Designing a minibinder for primosomal replication protein N

Target sequence: MNRLELEASVVEMGSLRYTPAGIPAIECTLTHAGSVLEAGTPRQIEFNISAVALGEIVEGVMALGLGQPVRLSGFLARKHRNSRTLVFHITALQEIGRD

Starting binder sequence: GPLINVDDDMPDDEARRILRERFDEYYGPLGFTLEDAIAVRLELYRDLSDEEILRQVREGFYNPADDPEEFANWKEHFARFLIRLKRQQ

Backbone model:
Amino acid sequence: MNRLELEASVVEMGSLRYTPAGIPAIECTLTHAGSVLEAGTPRQIEFNISAVALGEIVEGVMALGLGQPVRLSGFLARKHRNSRTLVFHITALQEIGRD
Amino acid sequence: GPLINVDDDMPDDEARRILRERFDEYYGPLGFTLEDAIAVRLELYRDLSDEEILRQVREGFYNPADDPEEFANWKEHFARFLIRLKRQQ
């Protein structure tokens, strides 16, 4: 299984692009800040991660405001078959703080 | 990998083989073939000028590659091949 959930916000939104086969794609940079418990010790975690969305989810990702908190579901994959760079592939999102 | 070269007078099957190898590295994980991409792009570009086709390919493609020069090189040859195929129709 390769499934991750991450609470984050978009700090940089790329331009809408397409694969040569016509699938829409949007690249963005996500930022995460949060606290976790590791081996009984609280740890503050902050990082940026490159992300991409392809297909139907693109519309939802493009609609996010910069800095808007969101819960993202997806998976990690290499940027391409031989790349050493990992990218977070967004497959679902849920806005945080809506009731 | 190194830059590719697809001569304008190279046989179509040889040109496809060279373009396909790099396409599969870049986009193969997404489940599409070079042939799928060619079919889509020929339809989309049917009424475009050569200059507009070059621009669309240079600017509009999602870039999964690590090396911008290698990707730009592949895109240039892919666009020229599309232009060549379009002229054959």
């Amino acid at each position: 299984m390769n499934r991750l959930e991450l609470e984050a916000s978009v700090v940089e939104m790329g331009s809408l692009r397409y694969t040569p086969a016509g699938i829409p794609a949007i690249e963005c940079t996500l930022t995460h800040a949060g606290s976790v418990l590791e081996a009984g010790t609280p740890r503050q975690i902050e990082f940026n991660i490159s992300a991409v969305a392809l297909g139907e989810i693109v519309e939802g990702v493009m609609a996010l405001g910069l800095g808007q908190p969101v819960r993202l579901s997806g998976f990690l994959a290499r940027k391409h078959r031989n790349s050493r760079t990992l990218v977070f592939h967004i497959t679902a999102l849920q806005e945080i703080g809506r009731d | 990998g190194p830059l590719i070269n697809v001569d304008d007078d190279m046989p179509d099957d040889e040109a496809r083989r060279i373009l396909r190898e790099r396409f599969d590295e870049y986009y193969g994980p997404l489940g599409f073939t070079l042939e799928d991409a060619i079919a889509v792009r020929l339809e989309l570009y049917r009424d475009l000028s050569d200059e507009e086709i070059l621009r669309q390919v240079r600017e509009g493609f999602y870039n999964p590659a690590d090396d911008p020069e290698e990707f730009a090189n592949w895109k240039e040859h892919f666009a020229r091949f599309l232009i060549r195929l379009k002229r054959q129709q």

Every structure and binding outcome here comes from computational prediction, not measurement.

1. Problem: Would E59Y, in the binder's third helix, be a gain or a loss for binding? Solution: Neither is predicted. Both Glu59 and Tyr59 hydrogen-bond to target Arg17 through their backbone, which may explain why the side chain matters little. Binder Glu25 loses a backbone hydrogen bond with target Arg81. The starting binder remains the working design.

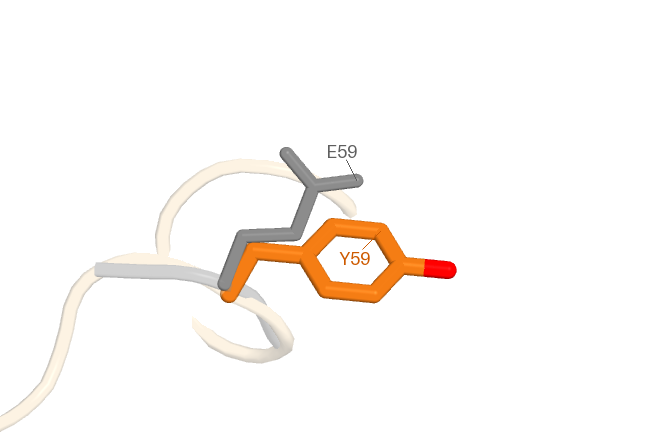
Close-up of E59Y, with the old side chain gray and the new one orange; target residues, blue in other close-ups, are too distant to draw. These views use one predicted model apiece and draw its polar contacts as dashes; the description keeps to bonds found in a majority of the models.

2. Problem: Does V40L, in the second helix, leave binding intact? Solution: Yes, and it is predicted to improve it. Like valine, Leu40 rests against target Ala21, and its longer side chain may fit this small nonpolar residue more snugly here. Binder Tyr27 also reaches target Thr19, and binder Tyr62 reaches target Leu54. V40L enters the working design.

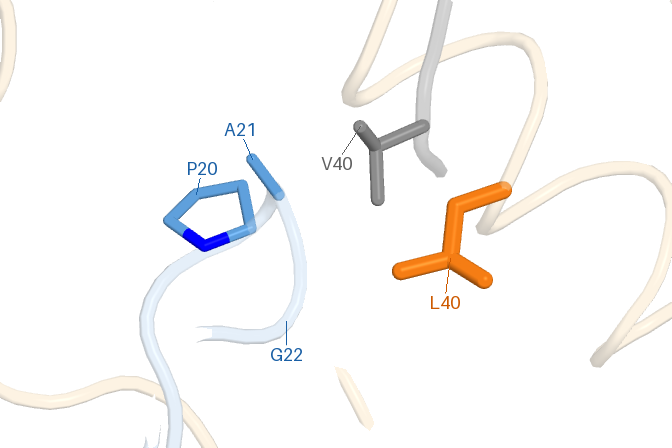
V40L beside target Pro20, Ala21 and Gly22.

3. Problem: Where does F32V+L40V stand relative to the working design? Solution: Behind it in predicted binding. In the loop after the binder's first helix, Phe32 covers target Ala21 and Ile23, whereas the shorter Val32 reaches only Ala21. Val40 still touches target Ala21 but undoes the previous improvement, so either mutation could be responsible. Neither is kept.

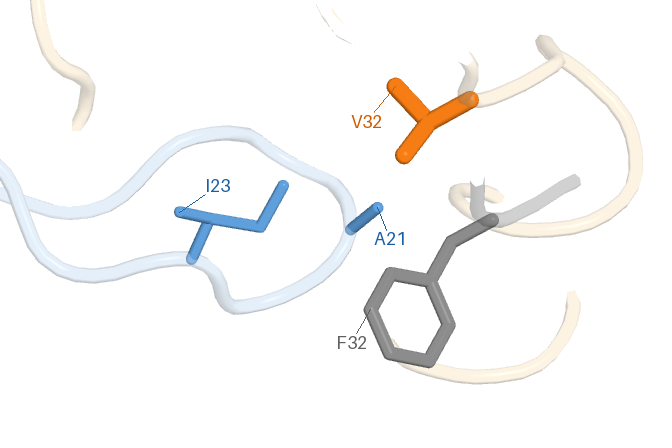
F32V beside target Ala21 and Ile23.

4. Problem: Would F32Y+R41L be a gain or a loss? Solution: A large predicted loss, with no reliable placement of the binder. In the working design, Arg41 on the second helix lies against target Pro20 and hydrogen-bonds to the backbone of target Thr19 and Pro20. A leucine side chain cannot make those bonds, and tyrosine adds a hydroxyl to the ring that meets target Ala21 and Ile23. Either could hurt, and both are dropped.

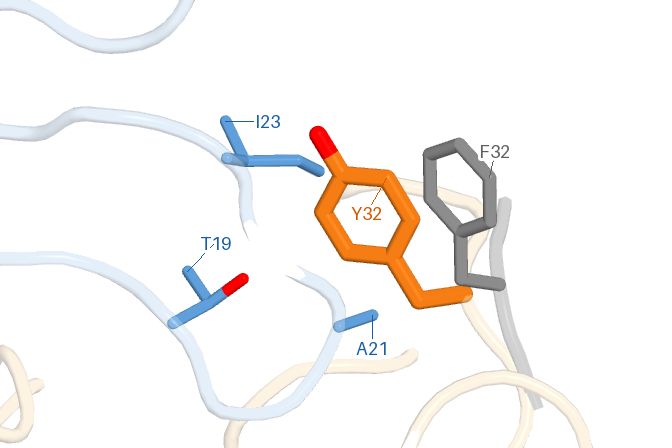
F32Y laid onto the earlier design's pose, with target Thr19, Ala21 and Ile23.

5. Problem: Does W74F, in the fourth helix, leave binding intact? Solution: No, it impairs predicted binding. Binder Trp74 touches target Pro20, but the smaller Phe74 finds no consistent contact. Binder Phe78 also loses that proline, and binder Tyr27 and Tyr62 give up the contacts gained with V40L, although binder Phe32 gains target Thr19. The larger ring may support the surrounding packing, and Trp74 stays.

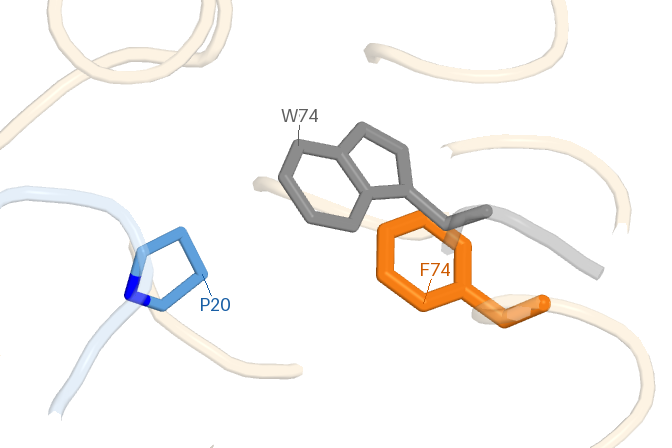
W74F beside target Pro20.

6. Problem: Where does F32E+L40V stand against the working design? Solution: Ahead in predicted binding. Glu32 retains phenylalanine's packing with target Ala21 and Ile23 and adds hydrogen bonds to target Thr19 and the Ala21 backbone. Its carboxylate plausibly satisfies polar groups that a phenyl ring cannot. Position 40 returns to the starting valine, still against target Ala21, so the advance over the starting binder belongs to F32E. This candidate becomes the working design.

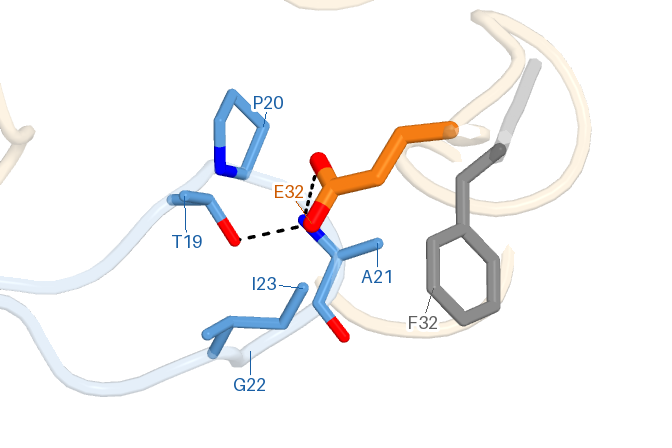
F32E with target Thr19 through Ile23, the old binder laid onto the new pose.

7. Problem: Would G60N+Y62F, in the third helix and the following loop, be a gain or a loss? Solution: Neither, by prediction. Both positions keep their backbone hydrogen bonds with target Tyr18. Phe62 covers the same strand residues as tyrosine, target Ala25, Glu27, Val52 and Leu54, suggesting that the hydroxyl is dispensable. The working design is unchanged.

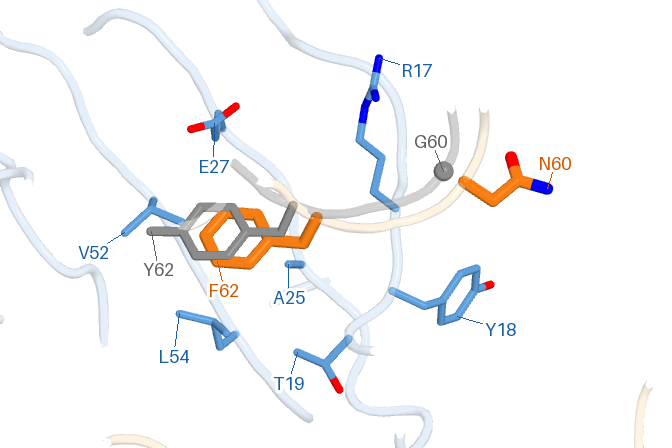
G60N+Y62F with target Tyr18, Ala25, Glu27, Val52 and Leu54.

8. Problem: Does E59D+Y62S leave binding intact? Solution: No, predicted binding falls sharply. Asp59 only grazes target Arg17, where Glu59 makes a backbone hydrogen bond. Ser62 keeps the backbone bond with target Tyr18 but loses the ring's packing across the target strands. Serine is probably too small and polar for that patch, though the pair does not isolate its effect. Both mutations are discarded.

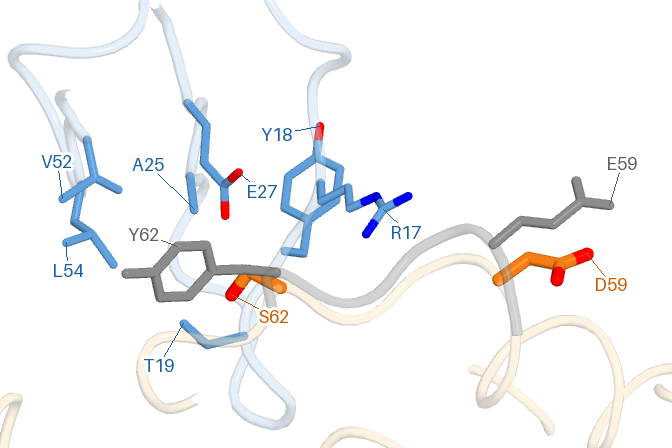
E59D+Y62S with target Arg17, Tyr18, Ala25, Glu27, Val52 and Leu54.

9. Problem: Where does the loop mutation A65F stand relative to the working design? Solution: Level with it in predicted binding. Ala65 only brushes target Lys79 and His80, and Phe65 only brushes His80, so the added ring seems to find little to bury itself against. Binder Asp66 loses a hydrogen bond to target Ser83 without evident cost. Ala65 stays.

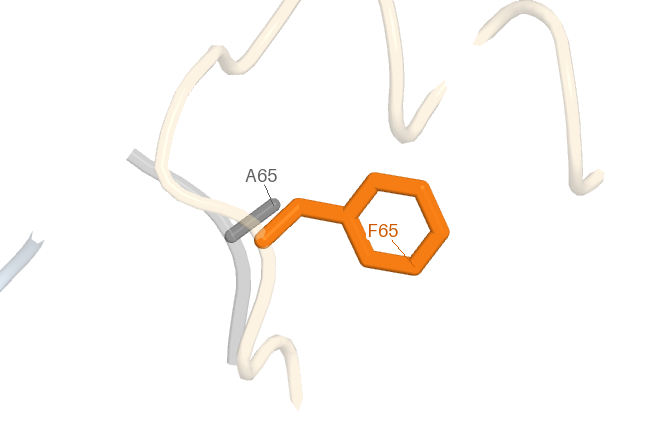
A65F, the old binder laid onto the new pose, with no target residue near enough to draw.

10. Problem: Would G60N+Y62L be a gain or a loss? Solution: A predicted gain. Both backbone bonds with target Tyr18 persist, and Leu62 touches target Ala25 and Glu27 while giving up Val52 and Leu54. Elsewhere, binder Asp24 and Glu25 gain backbone hydrogen bonds to target Arg81, and Glu25 also bonds to target Asn82. Since G60N+Y62F makes no difference, leucine appears decisive, perhaps by letting the first helix settle against that target loop. Both mutations join the working design.

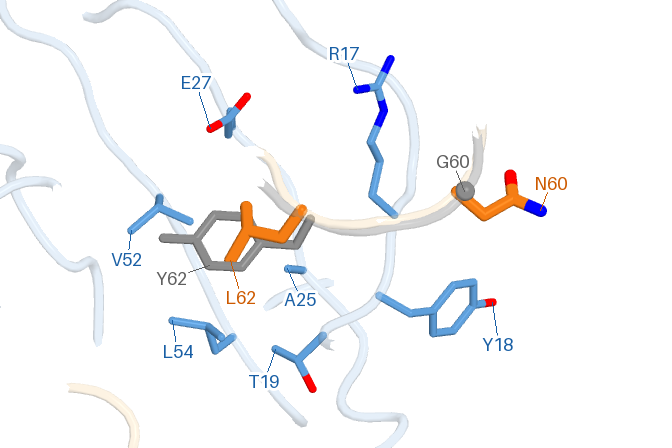
G60N+Y62L with target Tyr18, Ala25, Glu27, Val52 and Leu54.

11. Problem: Does Y27I+E32V leave binding intact? Solution: No, it severely impairs predicted binding, and the binder's position becomes uncertain. The mutations remove a first-helix ring that lies against target Pro20 and the carboxylate that bonds to target Thr19 and Ala21. Branched nonpolar side chains probably replace these poorly, but their separate effects are unknown. Neither is carried forward.

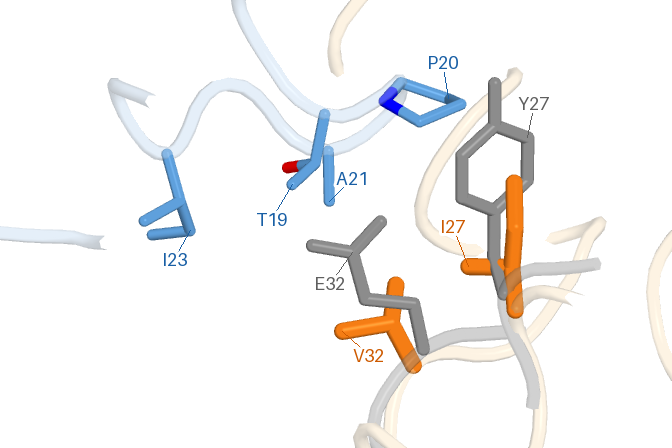
Y27I+E32V laid onto the earlier design's pose, with target Thr19, Pro20, Ala21 and Ile23.

12. Problem: Where does F23Y+V40L stand against the working design? Solution: Far behind in predicted binding. Binder position 23, in the first helix, still meets target Pro20, and position 40 still meets target Ala21. However, binder Glu32 loses its bond to the target Ala21 backbone, and binder Asp66 its bond to target His80. V40L helps when position 32 is phenylalanine, so either leucine suits this changed setting less or the new hydroxyl interferes. The pair is dropped.

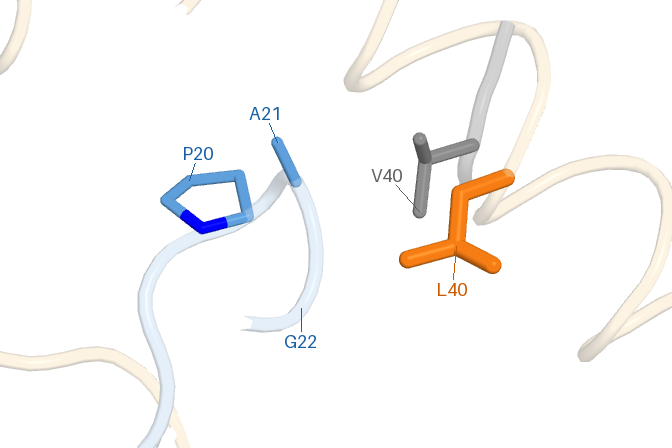
V40L beside target Pro20, Ala21 and Gly22.

13. Problem: Would D24Y+A37M be a gain or a loss? Solution: A large predicted loss, leaving no trustworthy model of the complex. In the working design, Asp24 bonds through its backbone to target Arg81, and Ala37 on the second helix sits against target Pro20. Methionine may crowd the proline, though the bulky Tyr24 could also contribute. The working design keeps Asp24 and Ala37.

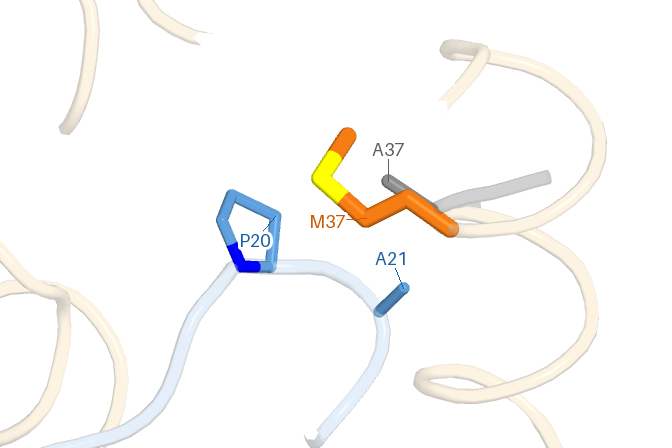
A37M beside target Pro20 and Ala21.

14. Problem: Does R41V+D66A leave binding intact? Solution: No, binding is expected to be much weaker. Val41 still touches target Pro20 but lacks arginine's bonds to the target backbone at Thr19 and Pro20. In the binder's loop, Ala66 loses aspartate's bonds to target His80 and Ser83. Binder Glu25 also loses bonds to target His80 and Arg81. Stripping polar contacts from both regions probably explains the decline, and neither mutation is kept.

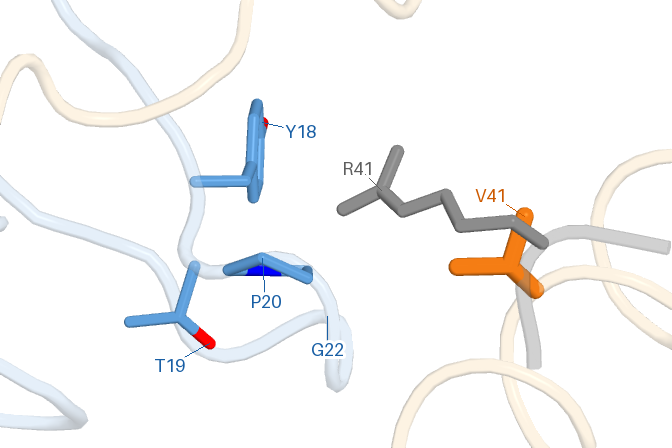
R41V with target Tyr18, Thr19, Pro20 and Gly22.

15. Problem: Where does E32M+F61M stand relative to the working design? Solution: Far behind by prediction, with no dependable bound arrangement. Methionine cannot reproduce the carboxylate hydrogen bonds from binder Glu32 to target Thr19 and Ala21. At binder loop position 61, it replaces a flat ring against target Pro20 with a flexible chain. Either change might loosen the interface, and both are set aside.

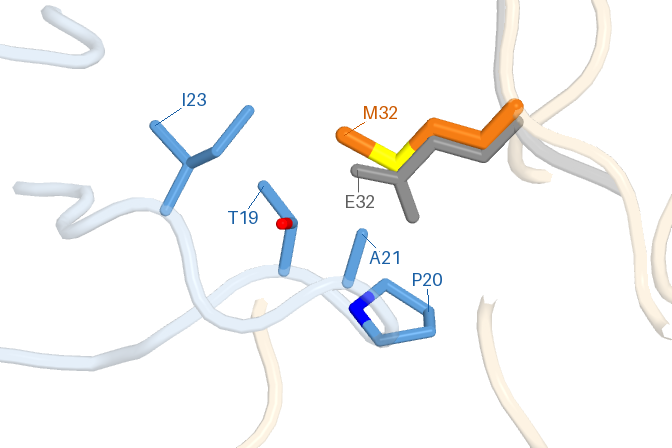
E32M with target Thr19, Pro20, Ala21 and Ile23.

16. Problem: Would E25Y+Y27H, both in the first helix, be a gain or a loss? Solution: A large loss in modelled binding. Glu25 hydrogen-bonds with target His80, Arg81 and Asn82, whereas Tyr25 merely skims them. His27 keeps tyrosine's contact with target Pro20, but binder Asp24 and Pro29 lose their contacts with target Arg81. The disrupted polar network is a likely cause, although histidine may share the blame. The working design is retained.

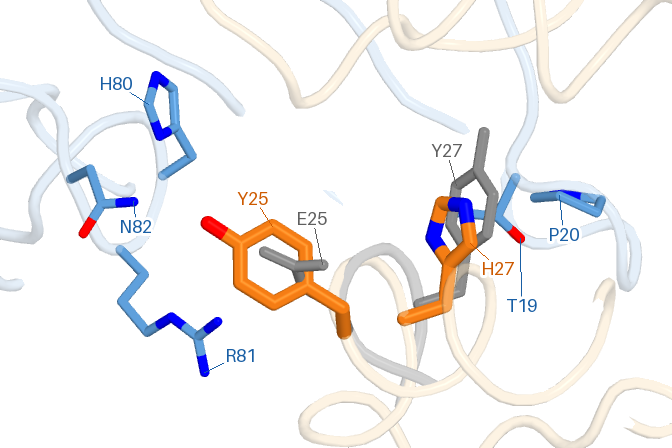
E25Y+Y27H with target Thr19, Pro20, His80, Arg81 and Asn82, the old binder laid onto the new pose.

17. Problem: Does Y27W leave binding intact? Solution: No, it greatly impairs predicted binding. Trp27 keeps tyrosine's contact with target Pro20 and adds target Thr19. Binder Leu62 also gains target Val52, and binder Asp66 gains a hydrogen bond to target Thr85. These added contacts do not explain the decline. Tyr27 stays.

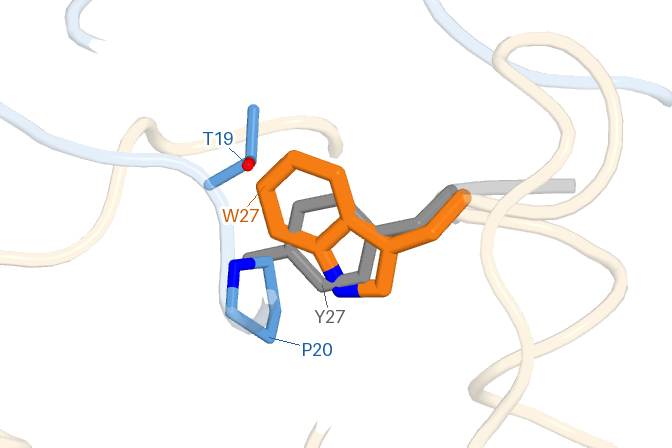
Y27W beside target Thr19 and Pro20.

The best design overall is candidate 10, which carries F32E+G60N+Y62L relative to the start. Its predicted binding is far better than the starting binder's, and its interface is modelled with confidence.

Final binder sequence: GPLINVDDDMPDDEARRILRERFDEYYGPLGETLEDAIAVRLELYRDLSDEEILRQVRENFLNPADDPEEFANWKEHFARFLIRLKRQQ

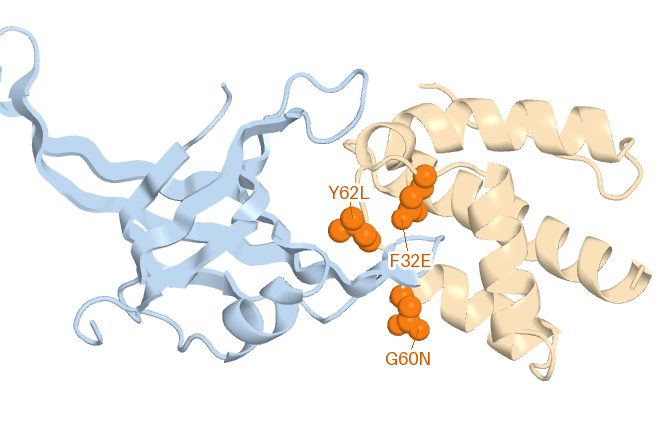
The whole final complex, with the target pale blue, the binder pale orange and the side chains that differ from the start as orange spheres.

The predictions favor a binder that surrounds target Thr19, Pro20 and Ala21 with both nonpolar packing and hydrogen bonds. Binder Phe23, Tyr27 and Phe61 supply aromatic rings, while Ala37 and Val40 supply compact nonpolar surfaces. Binder Glu32 and Arg41 provide the polar partners, with the clearest evidence for glutamate at 32.

Along the target strands, the predictions favor backbone bonds from binder positions 60 and 62 to target Tyr18, plus a hydrophobic side chain at 62, where leucine alongside Asn60 does best. At the target loop from His80 to Ser83, they favor keeping the hydrogen-bonding carboxylates of binder Glu25 and Asp66.

Binder positions 59 and 65 accept aromatic rings without predicted benefit. The predictions argue against enlarging binder Tyr27 to tryptophan or shrinking Trp74 to phenylalanine. Less certainly, because the evidence comes from paired mutations, they also argue against bulk at binder position 37, serine at 62, and removing the charged, hydrogen-bonding side chains at 25, 32, 41 and 66.